Side-chain variants of a nanobody against a Rothia DUF3263 protein

A tyrosine on a helix of the DUF3263 domain-containing protein from Rothia sits at the centre of the site examined here, against the CDR3 loop of a nanobody. All effects on binding described below, like the structures themselves, come from computational prediction and have not been measured.

Target sequence: MSAAQNASAGHDEPQEESAAGREVAADSLTPLERTVIELEKRRFRYQGSKEQTIQKQLGLSPVAYYQQLNSMLDNPRVVAAEPLLMNRLRRHRDALS

Starting nanobody: EVKLVESGGGLVQPGGSLRLSCAASGFTFIPDYMGWYRQTPGKQRDLVADISTGESTEYGDSVKGRFTISRDNTKNTVYLQMNSLKPEDTAVYYCAALAYGPVPVLYWGQGTQVTVSS

Predicted structure:
Amino acid sequence: MSAAQNASAGHDEPQEESAAGREVAADSLTPLERTVIELEKRRFRYQGSKEQTIQKQLGLSPVAYYQQLNSMLDNPRVVAAEPLLMNRLRRHRDALS
Amino acid sequence: EVKLVESGGGLVQPGGSLRLSCAASGFTFIPDYMGWYRQTPGKQRDLVADISTGESTEYGDSVKGRFTISRDNTKNTVYLQMNSLKPEDTAVYYCAALAYGPVPVLYWGQGTQVTVSS
Repeated sequence: MSAAQNASAGHDEPQEESAAGREVAADSLTPLERTVIELEKRRFRYQGSKEQTIQKQLGLSPVAYYQQLNSMLDNPRVVAAEPLLMNRLRRHRDALS
Repeated sequence: EVKLVESGGGLVQPGGSLRLSCAASGFTFIPDYMGWYRQTPGKQRDLVADISTGESTEYGDSVKGRFTISRDNTKNTVYLQMNSLKPEDTAVYYCAALAYGPVPVLYWGQGTQVTVSS
């Protein structure tokens, strides 16, 4: 499991990193961040099933999970590692507001 | 516009009580979860209590038996009764609301300060 990196504060802006820089950024994801990303890539038929999986794998309440996800959507390091997923999730969030 | 407005914070002596209220406006439905989180400087927000629409509750370990969450769905308001307050309960208390819908959205209030000091 890759060593965790300190998260940096950031916003949704383009990264000017090279391809090698993107590879390094992806390796810097924490285990928590990786698990959240994996859960967001999965399809759940029911919210209750997702809540149970979140509790089992992360020990988080639904509110805490979405607090974590929201911080990841605004973190340039995480966005650089998973830009398609993070941008899709941001678009969905913005469409509801 | 969706808004969460906290009230009821303040300064209180150890052993005292406070009641926090959080009024939710701008929602067209009842949020799936509403609750309270608290934060001290330099730390992440910790669960104090939350409550589902079915009134299932969850409490942080340090507040069980002393704090009680309830909700009034007709007013879209959640309450936190805080009894037997201790200095370690000093924090900014944030109201939260989670609405699933097509995409889950988490809303926060601006926070209300609770200070427990002799």

Numbering runs sequentially along each chain and follows no antibody scheme. The central tyrosine is target Y66. At the start, CDR3 also reaches target Q47, E51, P62, V63, Q67, H92 and L96. Binder Y33 in CDR1 meets target E51 and P62, framework Y37 meets target S61 and V63, and framework W108 rests on target Q67. Each mutant is made from and compared with the reference, the best design up to that point.

Mutant 1. D50→E lengthens a CDR2 aspartate that only grazes target S61 and V63. Predicted binding improves, and the mutant becomes the reference. The glutamate hydrogen-bonds to target S61, a loop residue, and to the backbone of V63, against which it also packs. The extra methylene probably brings the carboxylate within reach of both donors.

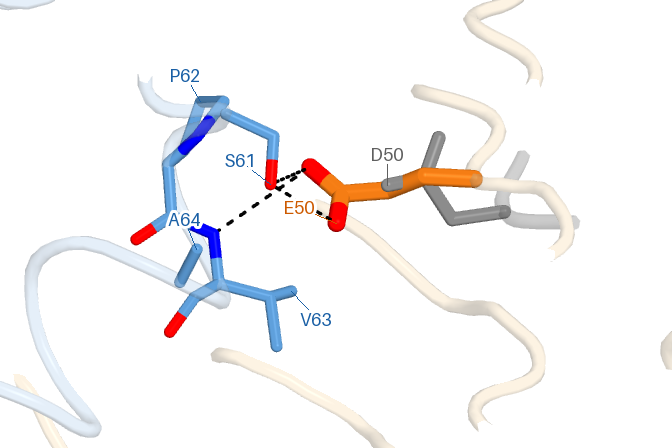
D50→E beside target S61, P62, V63 and A64, with the old side chain gray, the new one orange and target residues blue. The close-ups each come from a single predicted structure, whose polar contacts are dashed; a bond that most other predictions lack is treated as absent in the text.

Mutant 2. E50→M + E58→Q replaces that glutamate and another in CDR2, which brushes target Q55 and S61. When the pair is modelled, the complex is destabilized, and the reference stands. Binder M50 lies against target S61, P62 and V63 without hydrogen bonds, while Q58 only skims S61. Packing seems a poor substitute for the polar bonds, although neither mutation is tested alone.

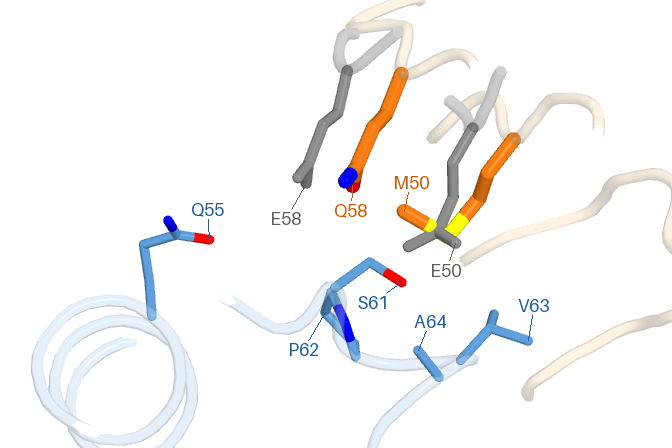
E50→M + E58→Q near target Q55, S61, P62 and V63.

Mutant 3. L98→F + V103→L enlarges two CDR3 residues, the first resting on target P62, V63 and Y66, the second on H92 and L96. With these mutations, expected binding goes down sharply. The binder cannot be placed reliably, so its new contacts are unknown. Crowding at either position is plausible.

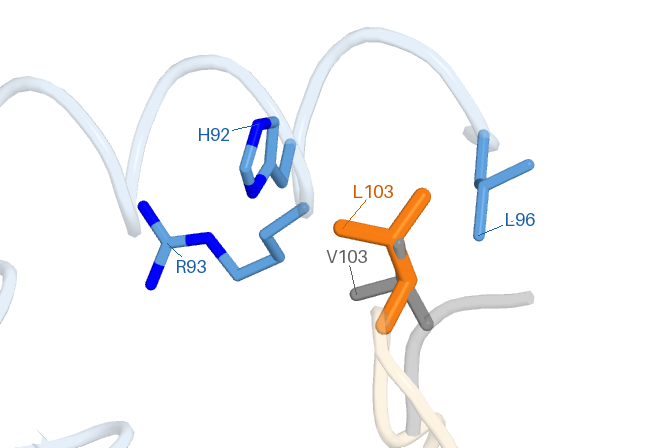
V103→L overlaid on the reference pose, with target H92, R93 and L96.

Mutant 4. E50→D + P104→G shortens the glutamate bonded to target S61 and V63 and removes a CDR3 proline lying on target Y66. Put simply, the binder is predicted to hold on far less tightly. No dependable arrangement emerges. Shorter reach, a more flexible CDR3, or both could be responsible.

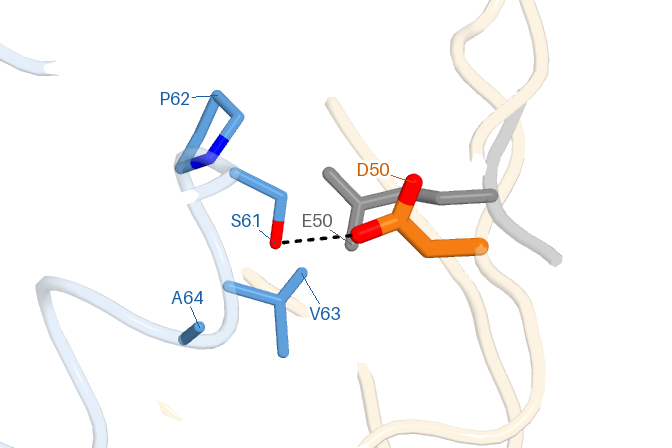
E50→D with target S61, P62, V63 and A64.

Mutant 5. E58→Y puts an aromatic ring where glutamate makes only glancing contact with target Q55 and S61. The computed result is an improvement on the reference, and Y58 is carried forward with E50. The tyrosine packs against target S61 and P62. Aromatic rings pair well with proline, which may explain the gain.

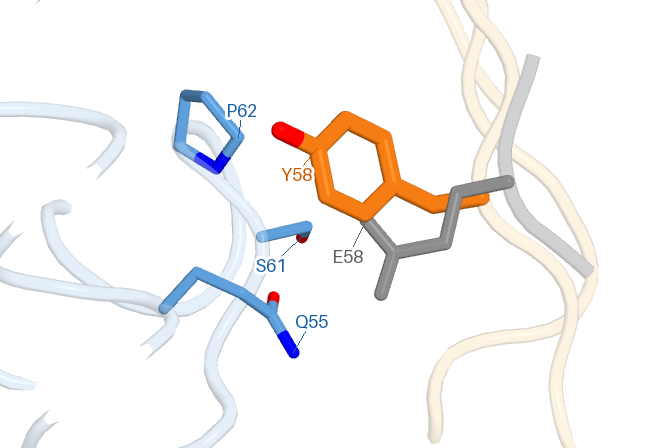
E58→Y beside target Q55, S61 and P62.

Mutant 6. E50→D, now alone, trims the side chain that bonds to target S61 and the V63 backbone. Predicted binding trails that of the reference by a wide margin. The complex has no trustworthy geometry. Since the charge is unchanged, reach appears to matter, even with binder Y58 present.

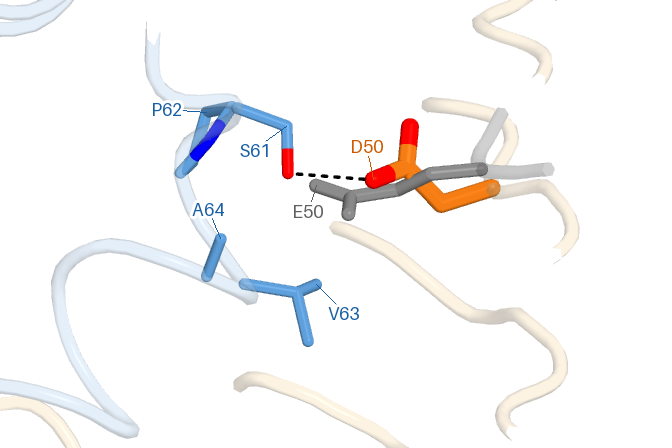
E50→D next to target S61, P62, V63 and A64.

Mutant 7. E50→W exchanges the same partner of target S61 and V63 for a bulky indole. Modelled binding deteriorates severely. The binder's position becomes uncertain. Tryptophan cannot accept hydrogen bonds as a carboxylate does, and it may also be too large.

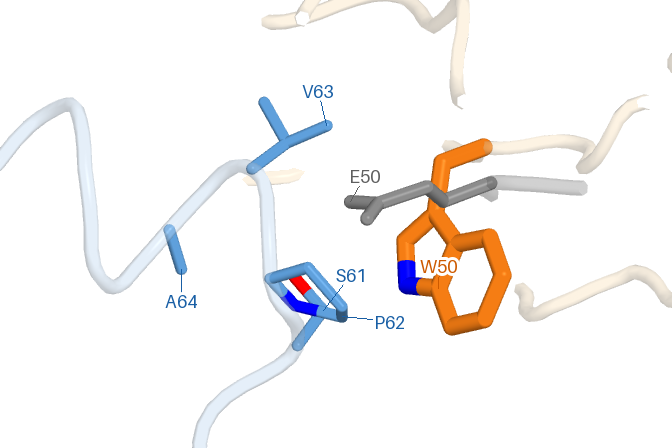
E50→W with target S61, P62, V63 and A64.

Mutant 8. Y100→I replaces a CDR3 tyrosine that lies against target Q47, E51 and Y66 and hydrogen-bonds to E51. In the model, the complex is strongly destabilized. No contacts can be assigned with confidence. Isoleucine lacks both the ring and the hydroxyl, so it probably cannot span these residues.

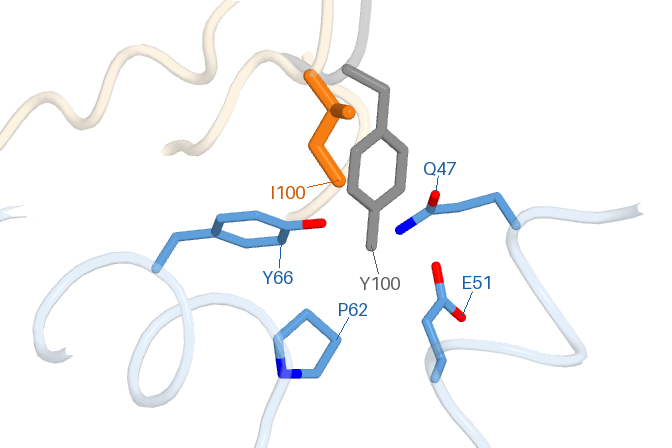
Y100→I among target Q47, E51, P62 and Y66.

Mutant 9. Y33→E alters the CDR1 tyrosine that hydrogen-bonds to target E51 and leans on E51 and P62. With this mutation, predicted binding drops steeply. The glutamate still touches target P62 but places its negative charge near E51, and binder L106 loses contact with target Y66. Repulsion and the missing hydrogen bond are the likely causes.

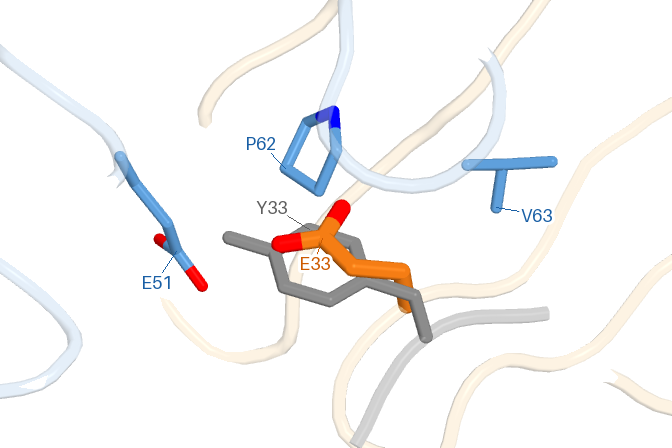
Y33→E beside target E51, P62 and V63.

Mutant 10. Y33→L substitutes an uncharged, aliphatic side chain for the same neighbour of target E51 and P62. In short, the binder is expected to grip much more weakly. The model settles on no reliable placement. Because leucine adds no charge, the tyrosine's own ring and hydroxyl appear to count.

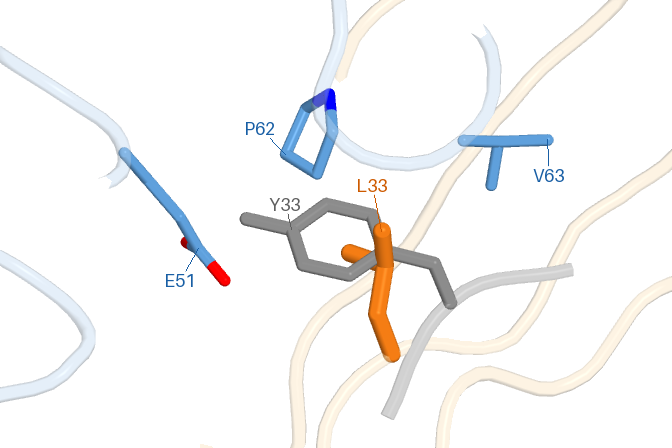
Y33→L with target E51, P62 and V63.

Mutant 11. F29→S + G101→S changes a CDR1 and a CDR3 residue, neither in steady contact with the target. The prediction is an advance on the reference, and both serines are kept. They make no lasting contact either, but binder P102 now rests on target L96. A shift in loop shape is possible, though the contacts do not show which mutation is responsible.

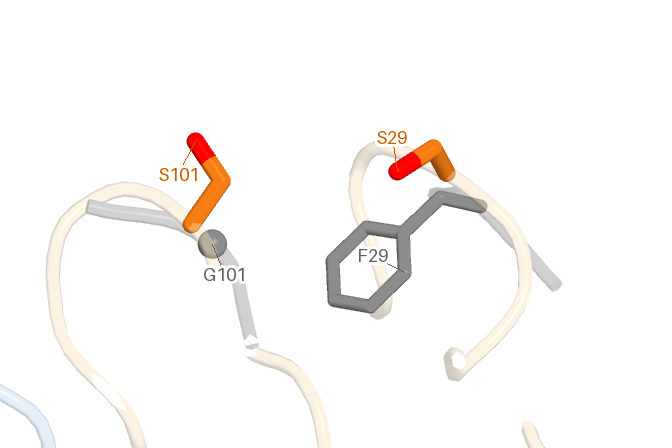
F29→S + G101→S, with no target residue near enough to be drawn.

Mutant 12. P104→L swaps the proline on target Y66 for a larger, more flexible hydrophobic residue. Computed binding falls far behind that of the reference. The docking is too uncertain to interpret. Proline may hold CDR3 in shape, which would also fit the glycine result in mutant 4.

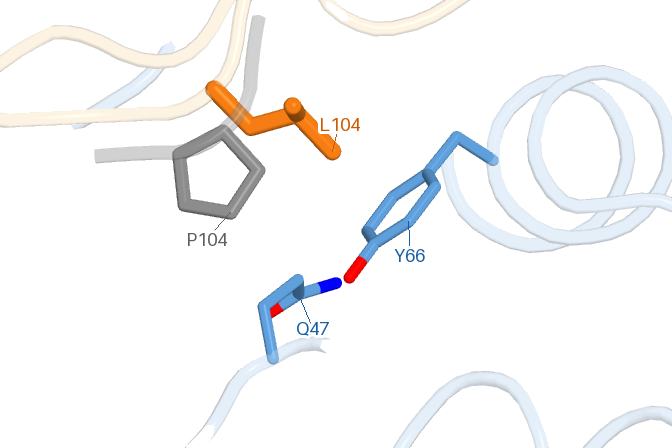
P104→L near target Q47 and Y66.

Mutant 13. Y100→L again removes the tyrosine spanning target Q47, E51 and Y66. Predicted binding deteriorates. Leucine keeps only the contact with target Y66, and binder P102 comes away from target L96. The penalty is milder than that of isoleucine in an earlier reference, but both results suggest that an aliphatic chain cannot match tyrosine's reach and hydrogen bond.

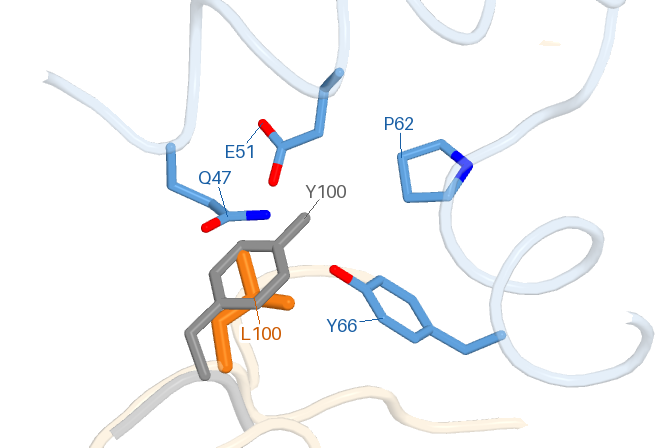
Y100→L among target Q47, E51, P62 and Y66.

Mutant 14. Y33→R + E50→Q replaces the tyrosine bonded to target E51 and the glutamate bonded to target S61 and V63. When both are modelled, the complex is greatly destabilized. No credible binding mode is found. Arginine could in principle pair with target E51, and glutamine keeps glutamate's length, but these features seem insufficient. The separate effects remain unknown.

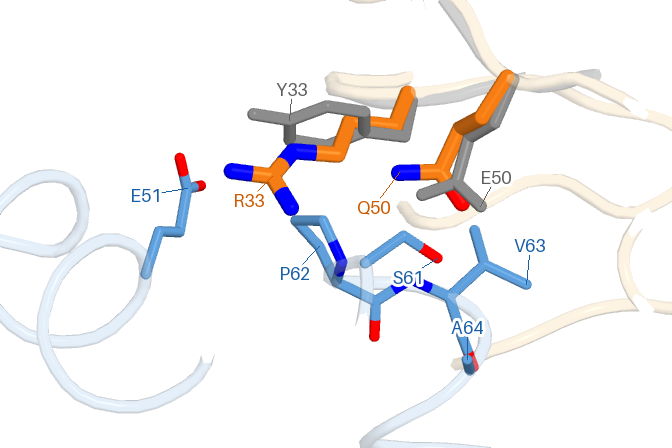
Y33→R + E50→Q overlaid on the reference pose, with target E51, S61, P62 and V63.

Mutant 15. V103→I adds a carbon to the CDR3 valine that touches target H92 and L96. With this mutation, expected binding stays about level, and the reference keeps valine. Isoleucine meets the same target residues, suggesting room for a little more bulk but no reward for it.

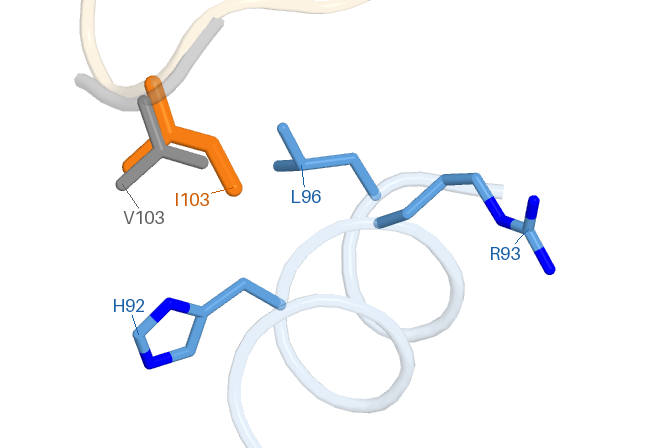
V103→I beside target H92, R93 and L96.

Mutant 16. L106→I moves the branch point of a CDR3 leucine set against target V63, Y66 and Q67. Simply stated, the binder is predicted to stick less tightly. Isoleucine keeps those partners, but framework Y37 loses its packing against target A64, and the backbone hydrogen bond from binder R45 to target Q67 disappears. Branching nearer the main chain may nudge the framework away from the target.

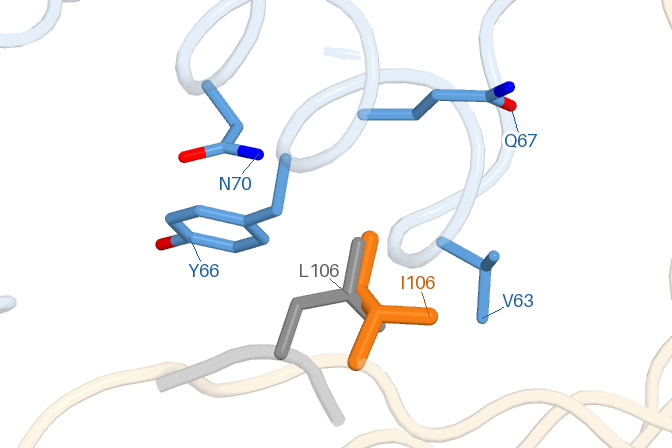
L106→I with target V63, Y66, Q67 and N70.

Mutant 17. E50→D + A99→K shortens the glutamate at target S61 and V63 and puts a positive charge at a CDR3 position with no steady target contact. The computed result is a large regression from the reference. Binder D50 still bonds to target S61 and touches V63 but misses the V63 backbone bond, while K99 finds no stable partner on the target. Binder Y33 gains packing against target V63, and Y37 loses its packing against A64. The missing backbone bond fits the other aspartate results, although lysine may contribute.

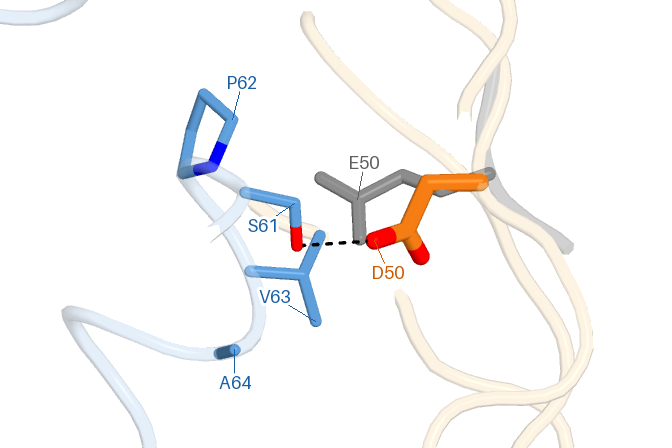
E50→D beside target S61, P62, V63 and A64.

Mutant 18. Y100→S + L106→G cuts back two CDR3 side chains that together cover target Q47, E51, V63, Y66 and Q67. Predicted binding lags far behind that of the reference. The binder has no well-defined placement, probably because so much packing surface around target Y66 is gone. The loss cannot be divided between the mutations.

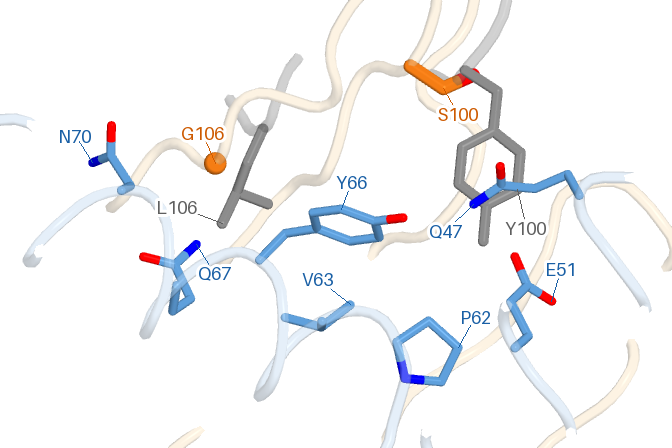
Y100→S + L106→G with target Q47, E51, V63, Y66 and Q67.

The best design overall is mutant 11, which carries F29→S + D50→E + E58→Y + G101→S. Its predicted binding is far better than that of the starting nanobody, and its interface is modelled with confidence.

Final nanobody: EVKLVESGGGLVQPGGSLRLSCAASGFTSIPDYMGWYRQTPGKQRDLVAEISTGESTYYGDSVKGRFTISRDNTKNTVYLQMNSLKPEDTAVYYCAALAYSPVPVLYWGQGTQVTVSS

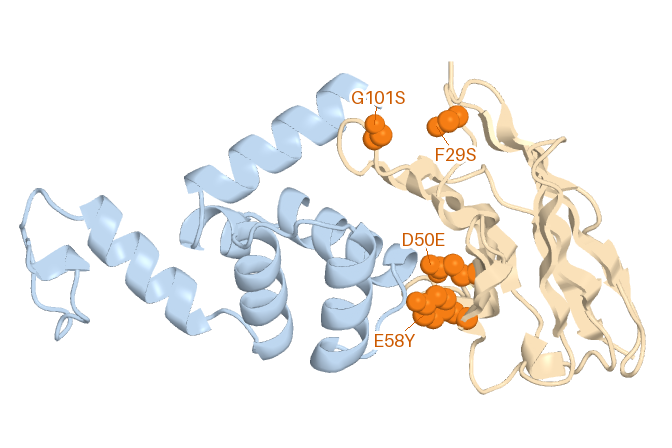
The whole final complex, with the target pale blue, the binder pale orange and side chains that differ from the start as orange spheres.

The predictions favor a binder with well-placed hydrogen bonds beside a closely fitted hydrophobic surface. Target S61, P62 and V63 are best served by glutamate at binder position 50, long enough to reach the V63 backbone, and by tyrosine at 58. Target E51 is best met by tyrosines at 33 and 100, each supplying a ring and a hydroxyl.

Around target Y66, the favored set is binder Y100, P104 and L106, together with L98, which is never varied alone. Valine or isoleucine at binder position 103 suits target H92 and L96. The serines at 29 and 101 are favored as a pair, apparently indirectly. Binder Y37, R45, P102, V105 and W108 also contact the target, but their preferences are untested.

The predictions argue against a shorter or nonpolar side chain at binder position 50, a negative charge facing target E51, aliphatic replacements for Y33 or Y100, loss of the proline at 104, and isoleucine's earlier branch at 106.